The target is an OsmC family peroxiredoxin from Bacteria; the sequence used here may be one domain of it: MYEVAVGYQSSSKYKVTSLGYEVAVDFPKPDGSIDGITPPALFLASLGSCLAVYLERYLRGAKIKFDNFSINVKSDICKESPRYLKTIDVIIELKGADIDSRRKEALLEFVKNCPVHNTLTQAPTVNVSL

The starting binder is a nanobody, numbered sequentially along the chain as shown: QVQLVESGGGLVQAGGSLRLSCAASGSTSSIYNTGWYRQAPGKERELVAAINLWWDDTYYADSVKGRFTISRDNAKNTVYLQMNSLKPEDTAVYYCAAIQSVYGRTYWGQGTQVTVSS

Modelled complex:
């Protein structure tokens, strides 16, 4: 079972713990200063890192050499009620890889099969209790 | 890289109005906070008004509440400061600042002078 604990630290600040690692969560002050990552940013980071695992698996399986890669994940926000992340745009940059258009299409299809991406499309049941 | 250009400053009589503009260009897609700061001669720079672009939260310093309004036009990548009922103590160089979300970098404009005559 995957498990994450979120503990109150102080007003607007929380500590996320999983697997012995910690992440500080915060919200920006009026001047834009912040002492942690925001919940929406943490959500996008989960997707981006899951896609990175599958990107590497594809490159290894297809025996494609590369120097580096990066993944940028961004989203527009619906500010009306209910508030949510409207679109999520993912941009993959490969450096030093020789990939034709057919392999690019196969790569994109493969990485979209990562568990976090699938979770977004399967719409899991969320139960909240006190 | 983000570039910010302020405009709309000038000389105005007490009780008058001005509208400042902060136009952003370059890599503007991840800006999450834009603020107006001012610095009068011999004083430290102070935050006057700010807007959080994720949730549209606005902030105003007590000295300007009810007189100044911050707003934005996303199509033009521009943030405005409407300054009404201006007072001589509002005289300062006004700067805009924008913060990008990924690395938290802050970008500053060159400033625009606002002078309120009594």
């Amino acid at each position: 079972m995957y498990e994450v604990a979120v503990g109150y630290q102080s007003s607007s600040k929380y500590k996320v713990t999983s697997l012995g690692y910690e992440v500080a969560v915060d919200f920006p002050k009026p001047d834009g200063s912040i002492d942690g990552i925001t919940p929406p940013a943490l959500f996008l980071a989960s997707l981006g890192s899951c896609l990175a695992v599958y990107l590497e698996r594809y490159l290894r399986g297809a025996k494609i050499k590369f120097d580096n890669f990066s993944i940028n994940v961004k989203s527009d926000i619906c500010k009306e009620s209910p508030r949510y992340l409207k679109t999520i745009d993912v941009i993959i940059e490969l450096k030093g890889a020789d990939i034709d258009s057919r392999r690019k299409e196969a790569l994109l299809e493969f990485v979209k099969n990562c568990p976090v991406h699938n979770t977004l499309t399967q719409a899991p049941t969320v139960n909240v209790s006190l | 890289q983000v570039q910010l250009v302020e405009s709309g400053g000038g000389l105005v009589q007490a009780g008058g109005s001005l509208r400042l503009s902060c136009a952003a260009s370059g890599s503007t897609s991840s800006i999450y906070n834009t603020g107006w700061y001012r610095q009068a001669p011999g004083k430290e720079r102070e935050l006057v008004a700010a807007i959080n672009l994720w949730w549209d939260d606005t902030y105003y310093a007590d000295s300007v509440k009810g007189r100044f309004t911050i707003s934005r036009d996303n199509a033009k990548n521009t943030v405005y400061l409407q300054m009404n009922s201006l007072k001589p103590e509002d005289t300062a160089v006004y700067y805009c600042a924008a913060i990008q979300s990924v690395y938290g970098r802050t970008y500053w404009g060159q400033g625009t002078q606002v002078t309120v005559s009594s």

All structures here are computed models, and whether each change helps or harms binding is likewise a computed prediction that no measurement has confirmed.

The first variant carries three mutations, Y32D in CDR1 and D56E and Y59P in CDR2. It is far inferior to the starting design by the score, so the start remains the incumbent. In the starting model, the binder's Tyr32 lies against the target's Pro28, and its side chain hydrogen-bonds to the backbone of the target's Gly32. Asp56 forms a salt bridge with the target's Lys79, and Tyr59 rests on the target's Pro30. The variant yields no model reliable enough to show what replaces these contacts. Glu56 keeps the negative charge, so the loss of two aromatic side chains that rest on prolines is the likelier problem, though the three mutations are not separated.

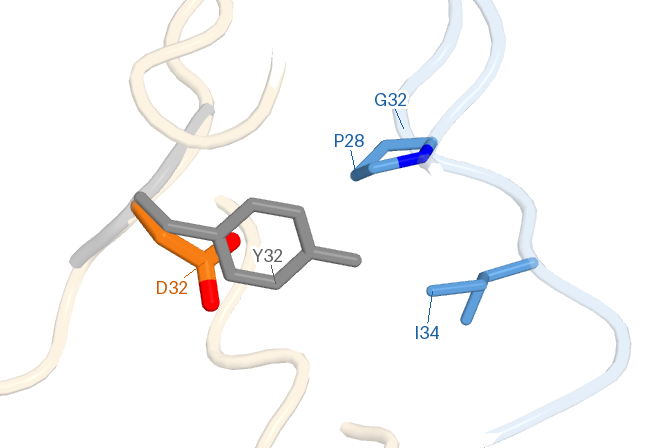
Close-up of Y32D laid onto the earlier design's pose, with the old side chain in gray, the new one in orange and the target's Pro28, Gly32 and Ile34 in blue. Throughout, dashed lines are the polar contacts of just the one model drawn; the description keeps to bonds found in a majority of the models.

The second variant combines Y32F in CDR1 with A50H in CDR2. It is predicted to destabilize the complex severely, and the incumbent stands. Phenylalanine keeps the ring of Tyr32 but has no hydroxyl, so it cannot make the side-chain hydrogen bond to the target's Gly32, which probably contributes. Ala50 only grazes the target's Pro30 beforehand, and histidine is much larger. Without a dependable model, the blame cannot be divided between them.

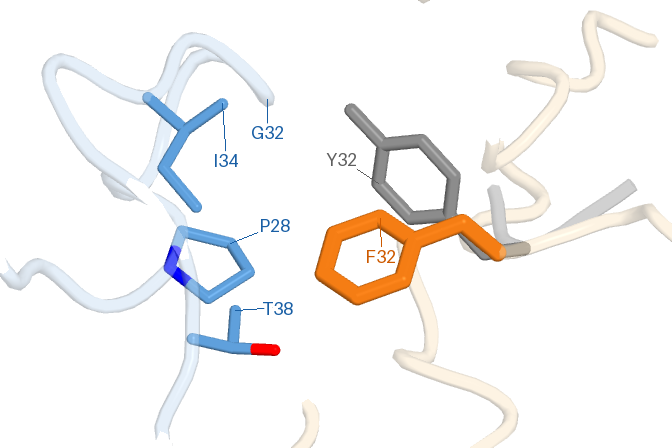
Close-up of Y32F, with the target's Pro28, Gly32, Ile34 and Thr38 drawn.

In the third variant A50P is the only mutation, again in CDR2. The modelled interaction gets much weaker, and the incumbent is kept. Ala50 has so little contact with the target's Pro30 that lost contact alone hardly accounts for a drop this large. Proline's rigid ring may instead disturb the binder's own backbone, but the variant's pose is too uncertain to check.

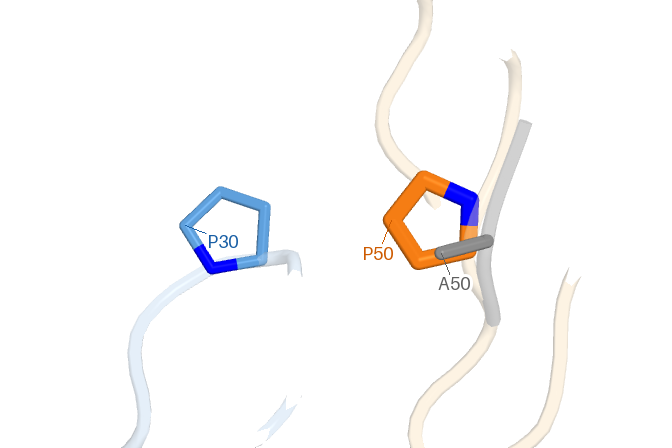
Close-up of A50P, with the target's Pro30 drawn.

Next come N33T in CDR1 and W54L in CDR2, together. This variant is far inferior by the score, and the incumbent does not change. The side chain of Asn33 hydrogen-bonds to the backbone of the target's Pro30 and lies against Gly32, while Trp54 covers the target's Pro28, Thr38 and Ile77. Threonine lacks asparagine's amide group, so the polar contact at Pro30 is plausibly weakened. Leucine also offers less surface than tryptophan, and with no trustworthy pose the two effects stay entangled.

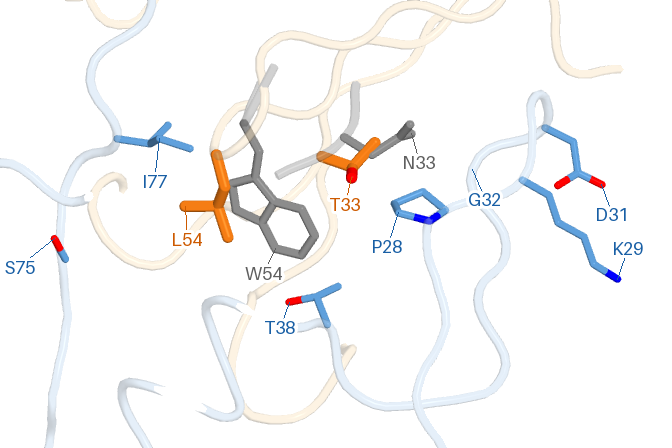
Close-up of W54L and N33T, with the target's Pro28, Lys29, Asp31, Gly32, Thr38, Ser75 and Ile77 drawn.

Three mutations make up the following variant: S29I and Y32F in CDR1, and I99F in CDR3. The complex is predicted to be strongly destabilized, leaving the incumbent in place. Ser29 merely brushes the target's Lys74, whereas Ile99 sits against Gly32, beside the contacts of Tyr32. Once more the tyrosine hydroxyl is gone, a likely part of the loss. The bulkier Phe99 may matter too, but the model is not firm enough to tell.

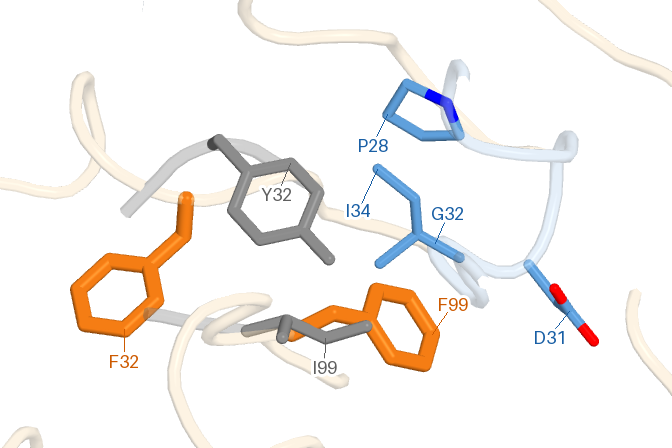
Close-up of I99F and Y32F laid onto the earlier design's pose, with the target's Pro28, Asp31, Gly32 and Ile34 drawn.

The next variant has one mutation, V102L in CDR3. It is superior by the score and becomes the incumbent. Neither Val102 nor Leu102 keeps any lasting contact with the target, so the contacts do not explain the gain. An indirect effect through the shape of the loop is possible, but nothing here demonstrates it.

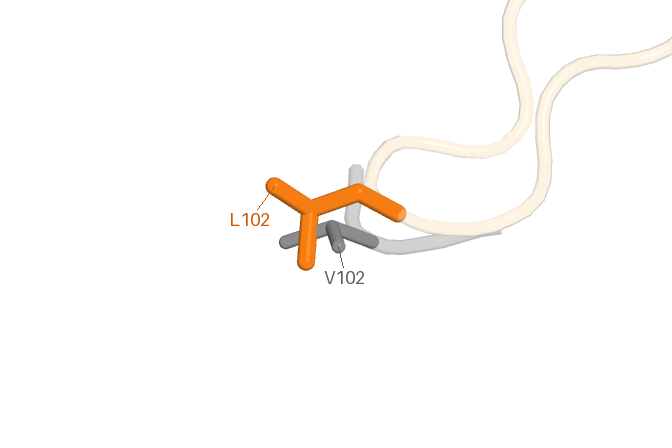
Close-up of V102L, with no target residue close enough to be drawn.

L53P, in CDR2, is then made alone on the V102L design. The modelled interaction gets far weaker, and the incumbent holds. Leu53 meets the target through its backbone, which hydrogen-bonds to Lys79. Proline constrains exactly that part of the residue, a reasonable explanation for the damage, although the new pose is not resolved with confidence.

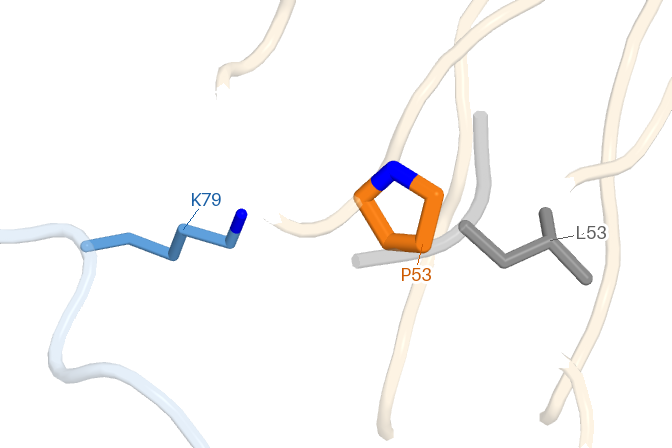
Close-up of L53P, with the target's Lys79 drawn.

Another single mutation follows, Y59H in CDR2. The score is essentially level with the incumbent's, so the mutation is not carried forward. Tyr59 rests on the target's Pro30, and His59 does the same. Both side chains are aromatic, which may be why the exchange costs little. Asp56 also settles more closely against the target's Lys79, without a net benefit.

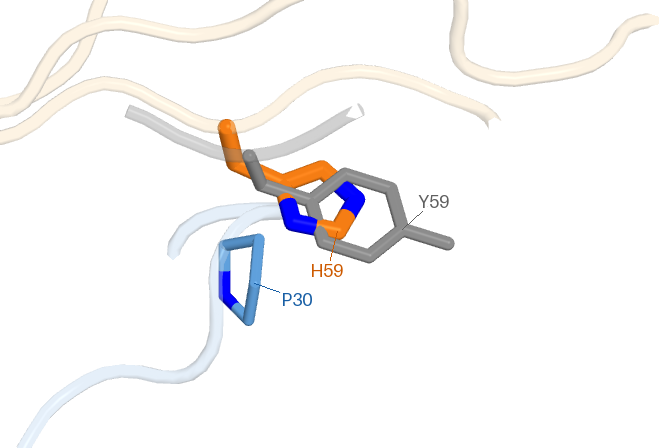
Close-up of Y59H, with the target's Pro30 drawn.

W54Q in CDR2 is now paired with I99N in CDR3. This variant, too, is predicted to bind about as well as the incumbent, which therefore stays. Trp54 gives up its broad contact with the target's Pro28, Thr38 and Ile77, and Gln54 only skims Ile77, Lys79 and Arg83. Asn99 still lies against Gly32, as Ile99 did, and Ala50 now sits firmly against Pro30. That new contact may offset some of the lost tryptophan surface.

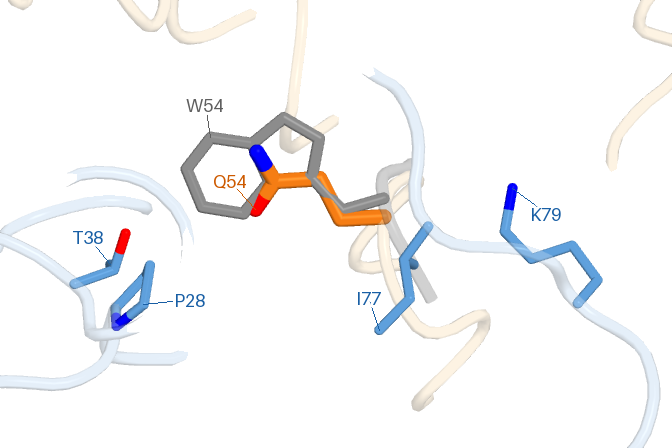
Close-up of W54Q, with the target's Pro28, Thr38, Ile77 and Lys79 drawn.

Three CDR2 mutations arrive together next: L53Y, W55Y and Y59M. The variant is inferior by the score, though not drastically, and the incumbent remains. Trp55 had rested on the target's Pro40, Ile77 and Arg83. Tyr55 keeps Arg83 and the backbone hydrogen bond to it, but exchanges Pro40 and Ile77 for Phe27. Tyr53 loses the backbone hydrogen bond to Lys79, Trp54 moves off Ile77, and Met59 still covers Pro30. The smaller, more polar Tyr55 probably suits this greasy patch less well, but its share of the loss is not isolated.

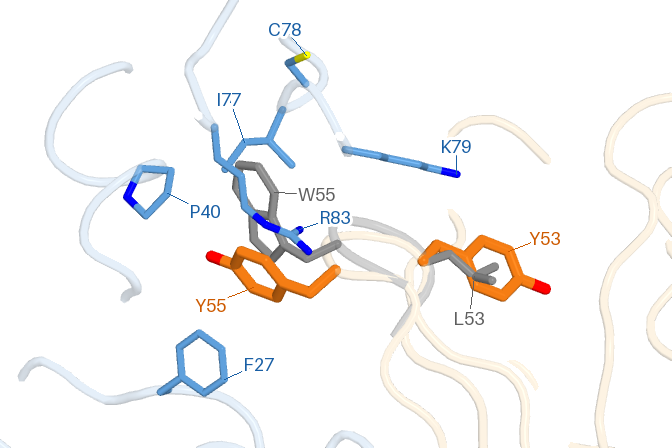
Close-up of W55Y and L53Y, with the target's Phe27, Pro40, Ile77, Cys78, Lys79 and Arg83 drawn.

The next variant brings T28D in CDR1 together with Y103S and G104R in CDR3. It is predicted to stabilize the complex and takes over as the incumbent. The side chain of Arg104 hydrogen-bonds to the backbone of the target's Ile34, where Gly104 had no side chain to offer; this is the most visible candidate for the gain. Asp28 comes only lightly near the target's Lys74, and Ser103 makes no steady contact. CDR2 also shifts: Asn52 reaches Pro28, Trp54 trades Thr38 and Ile77 for Phe27 and Pro40, and Leu53 loses its backbone hydrogen bond to Lys79. The gain belongs to the set, not to any one member.

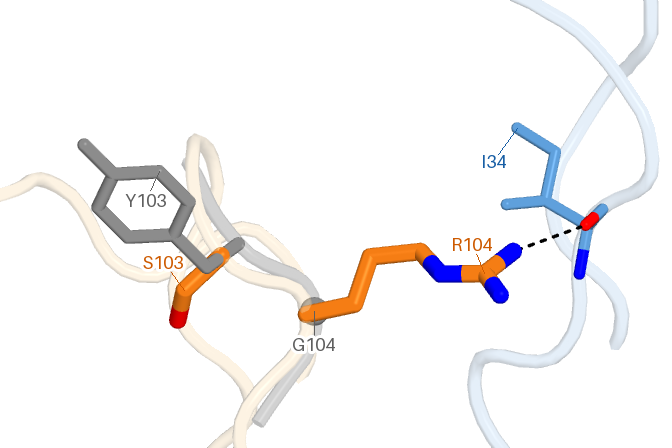
Close-up of G104R and Y103S, with the target's Ile34 drawn.

W54V and W55M, neighbors in CDR2, are introduced as a pair on this new design. The modelled interaction gets weaker, and the incumbent is retained. Trp55 had spanned the target's Pro40, Ile77, Lys79, Arg83 and Tyr84, with a side-chain hydrogen bond to the backbone of Cys78; Met55 holds only Ile77. Val54 scarcely meets the target, and Asn52 leaves Pro28. Two smaller side chains cannot cover what two tryptophans did, which likely explains the decline.

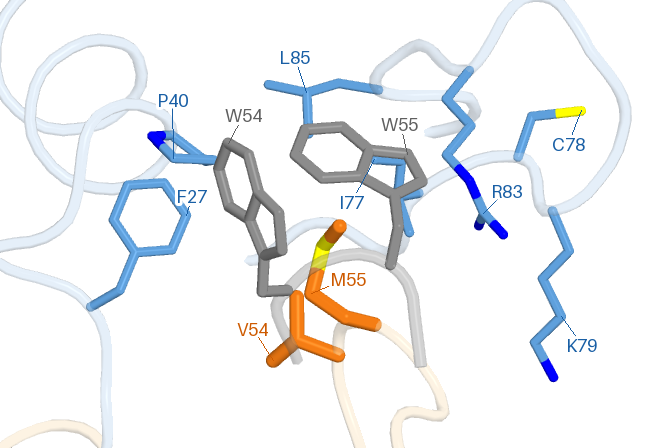
Close-up of W55M and W54V, with the target's Phe27, Pro40, Ile77, Cys78, Lys79, Arg83 and Leu85 drawn.

S30P and Y32H, both in CDR1, then join Y59F in CDR2. This variant is far inferior by the score, so the incumbent survives. Here the model can be read: Pro30 of the binder gains contact with the target's Lys74, and Phe59 stays on the target's Pro30. His32, however, keeps only Gly32, losing both Pro28 and the hydrogen bond to the backbone of Gly32. That loss is the clearest suspect, though the mutations are not tested apart.

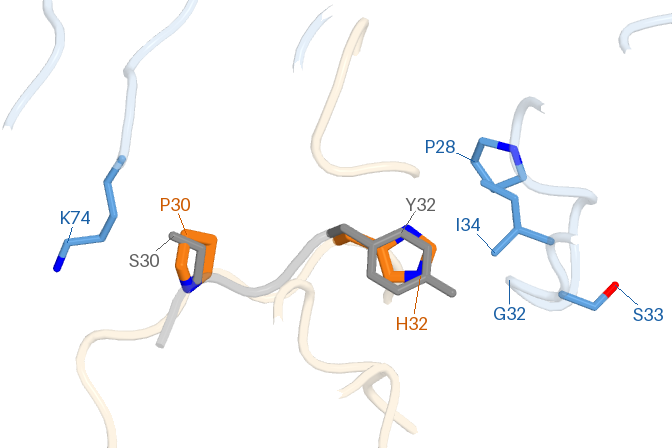
Close-up of Y32H and S30P, with the target's Pro28, Gly32, Ser33, Ile34 and Lys74 drawn.

The pair W54Q and I99N returns, now on the design carrying Asp28, Ser103 and Arg104. This time it is superior by the score and becomes the incumbent. Gln54 just touches the target's Pro28 and Ile77, while Asn99 again lies against Gly32. Ala50 moves onto Pro30, and the backbone of Trp55 hydrogen-bonds to Arg83. In exchange, Asn52 loses Pro28, and Trp55 loses Pro40 and its hydrogen bond at Cys78. Such a mixed balance does not explain the gain, but the same pair was neutral before, so its effect depends on the surrounding sequence.

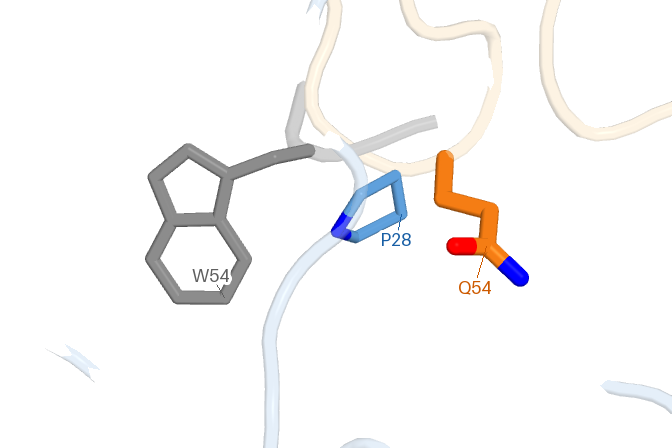
Close-up of W54Q, with the old binder laid onto the new pose and the target's Pro28 drawn.

N33D in CDR1 and Y59L in CDR2 come next. The complex is predicted to be severely destabilized, and the incumbent is unchanged. Asn33 had made its side-chain hydrogen bond to the backbone of the target's Pro30 and rested on Gly32. Aspartate puts a negative charge close to the target's own Asp31, a plausible source of repulsion. Leu59 also removes the aromatic ring over Pro30, and no reliable pose separates the two.

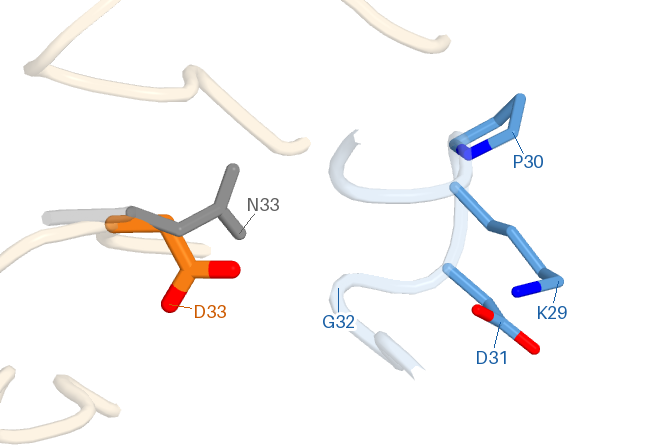
Close-up of N33D, with the target's Lys29, Pro30, Asp31 and Gly32 drawn.

The last variant pairs Y32L in CDR1 with N99R in CDR3. It is far inferior by the score, and the incumbent is kept. Leu32 still lies against the target's Pro28 but loses Gly32, including the hydrogen bond to its backbone, which leucine's nonpolar side chain cannot make. Arg99 stays on Gly32, yet Ala50 comes away from Pro30. The missing polar contact probably matters, with Arg99 as a possible second cause.

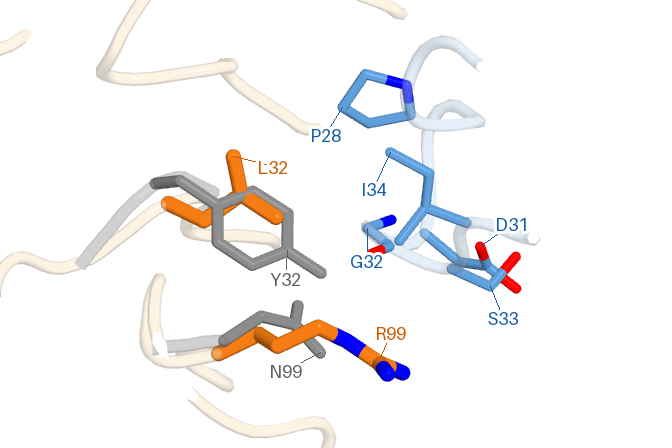
Close-up of Y32L and N99R, with the target's Pro28, Asp31, Gly32, Ser33 and Ile34 drawn.

The overall best is therefore the design carrying T28D, W54Q, I99N, V102L, Y103S and G104R, predicted to bind far better than the start: QVQLVESGGGLVQAGGSLRLSCAASGSDSSIYNTGWYRQAPGKERELVAAINLQWDDTYYADSVKGRFTISRDNAKNTVYLQMNSLKPEDTAVYYCAANQSLSRRTYWGQGTQVTVSS

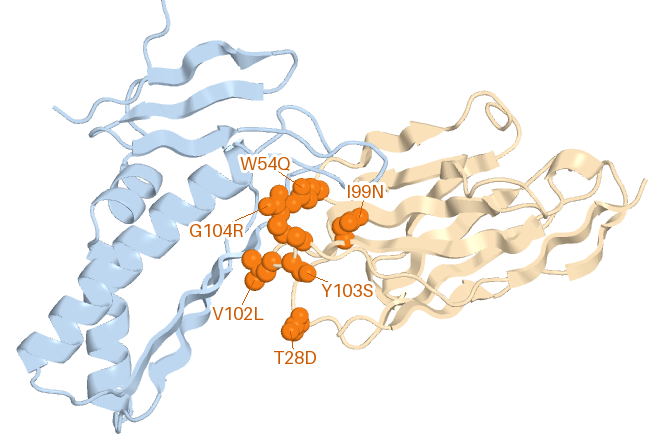
The whole final complex, with the target in pale blue, the binder in pale orange and the side chains that differ from the start as orange spheres.

What the predictions favor is a binder that fits closely around the target's loop from Pro28 to Gly32. Position 32 favors tyrosine, which pairs an aromatic face for Pro28 with a polar group for the backbone of Gly32; every variant replacing it falls far behind, though always with other mutations present. Asparagine at 33 looks similarly valuable for its hydrogen bond to Pro30, with the same caveat. Position 50 wants something small: proline alone is very damaging there, and histidine fails in company. At 59 an aromatic side chain over Pro30 is the safest choice, since histidine alone matches tyrosine.

Toward Ile77, Lys79 and Arg83, a broad tryptophan at 55 is favored over tyrosine or methionine, although neither was tried alone. An acidic residue at 56 suits Lys79, and aspartate is the one that persists. Proline at 53 is best avoided, even though the backbone hydrogen bond there is absent from the best design. Position 54 is more forgiving, as glutamine serves well alongside Asn99 in the right background. At 99, asparagine is compatible with Gly32, while the bulkier phenylalanine and arginine appear only in variants that do badly. Leucine at 102 helps for reasons the contacts do not show, and the trio at 28, 103 and 104 is best treated as a unit, with Arg104 its likeliest contributor.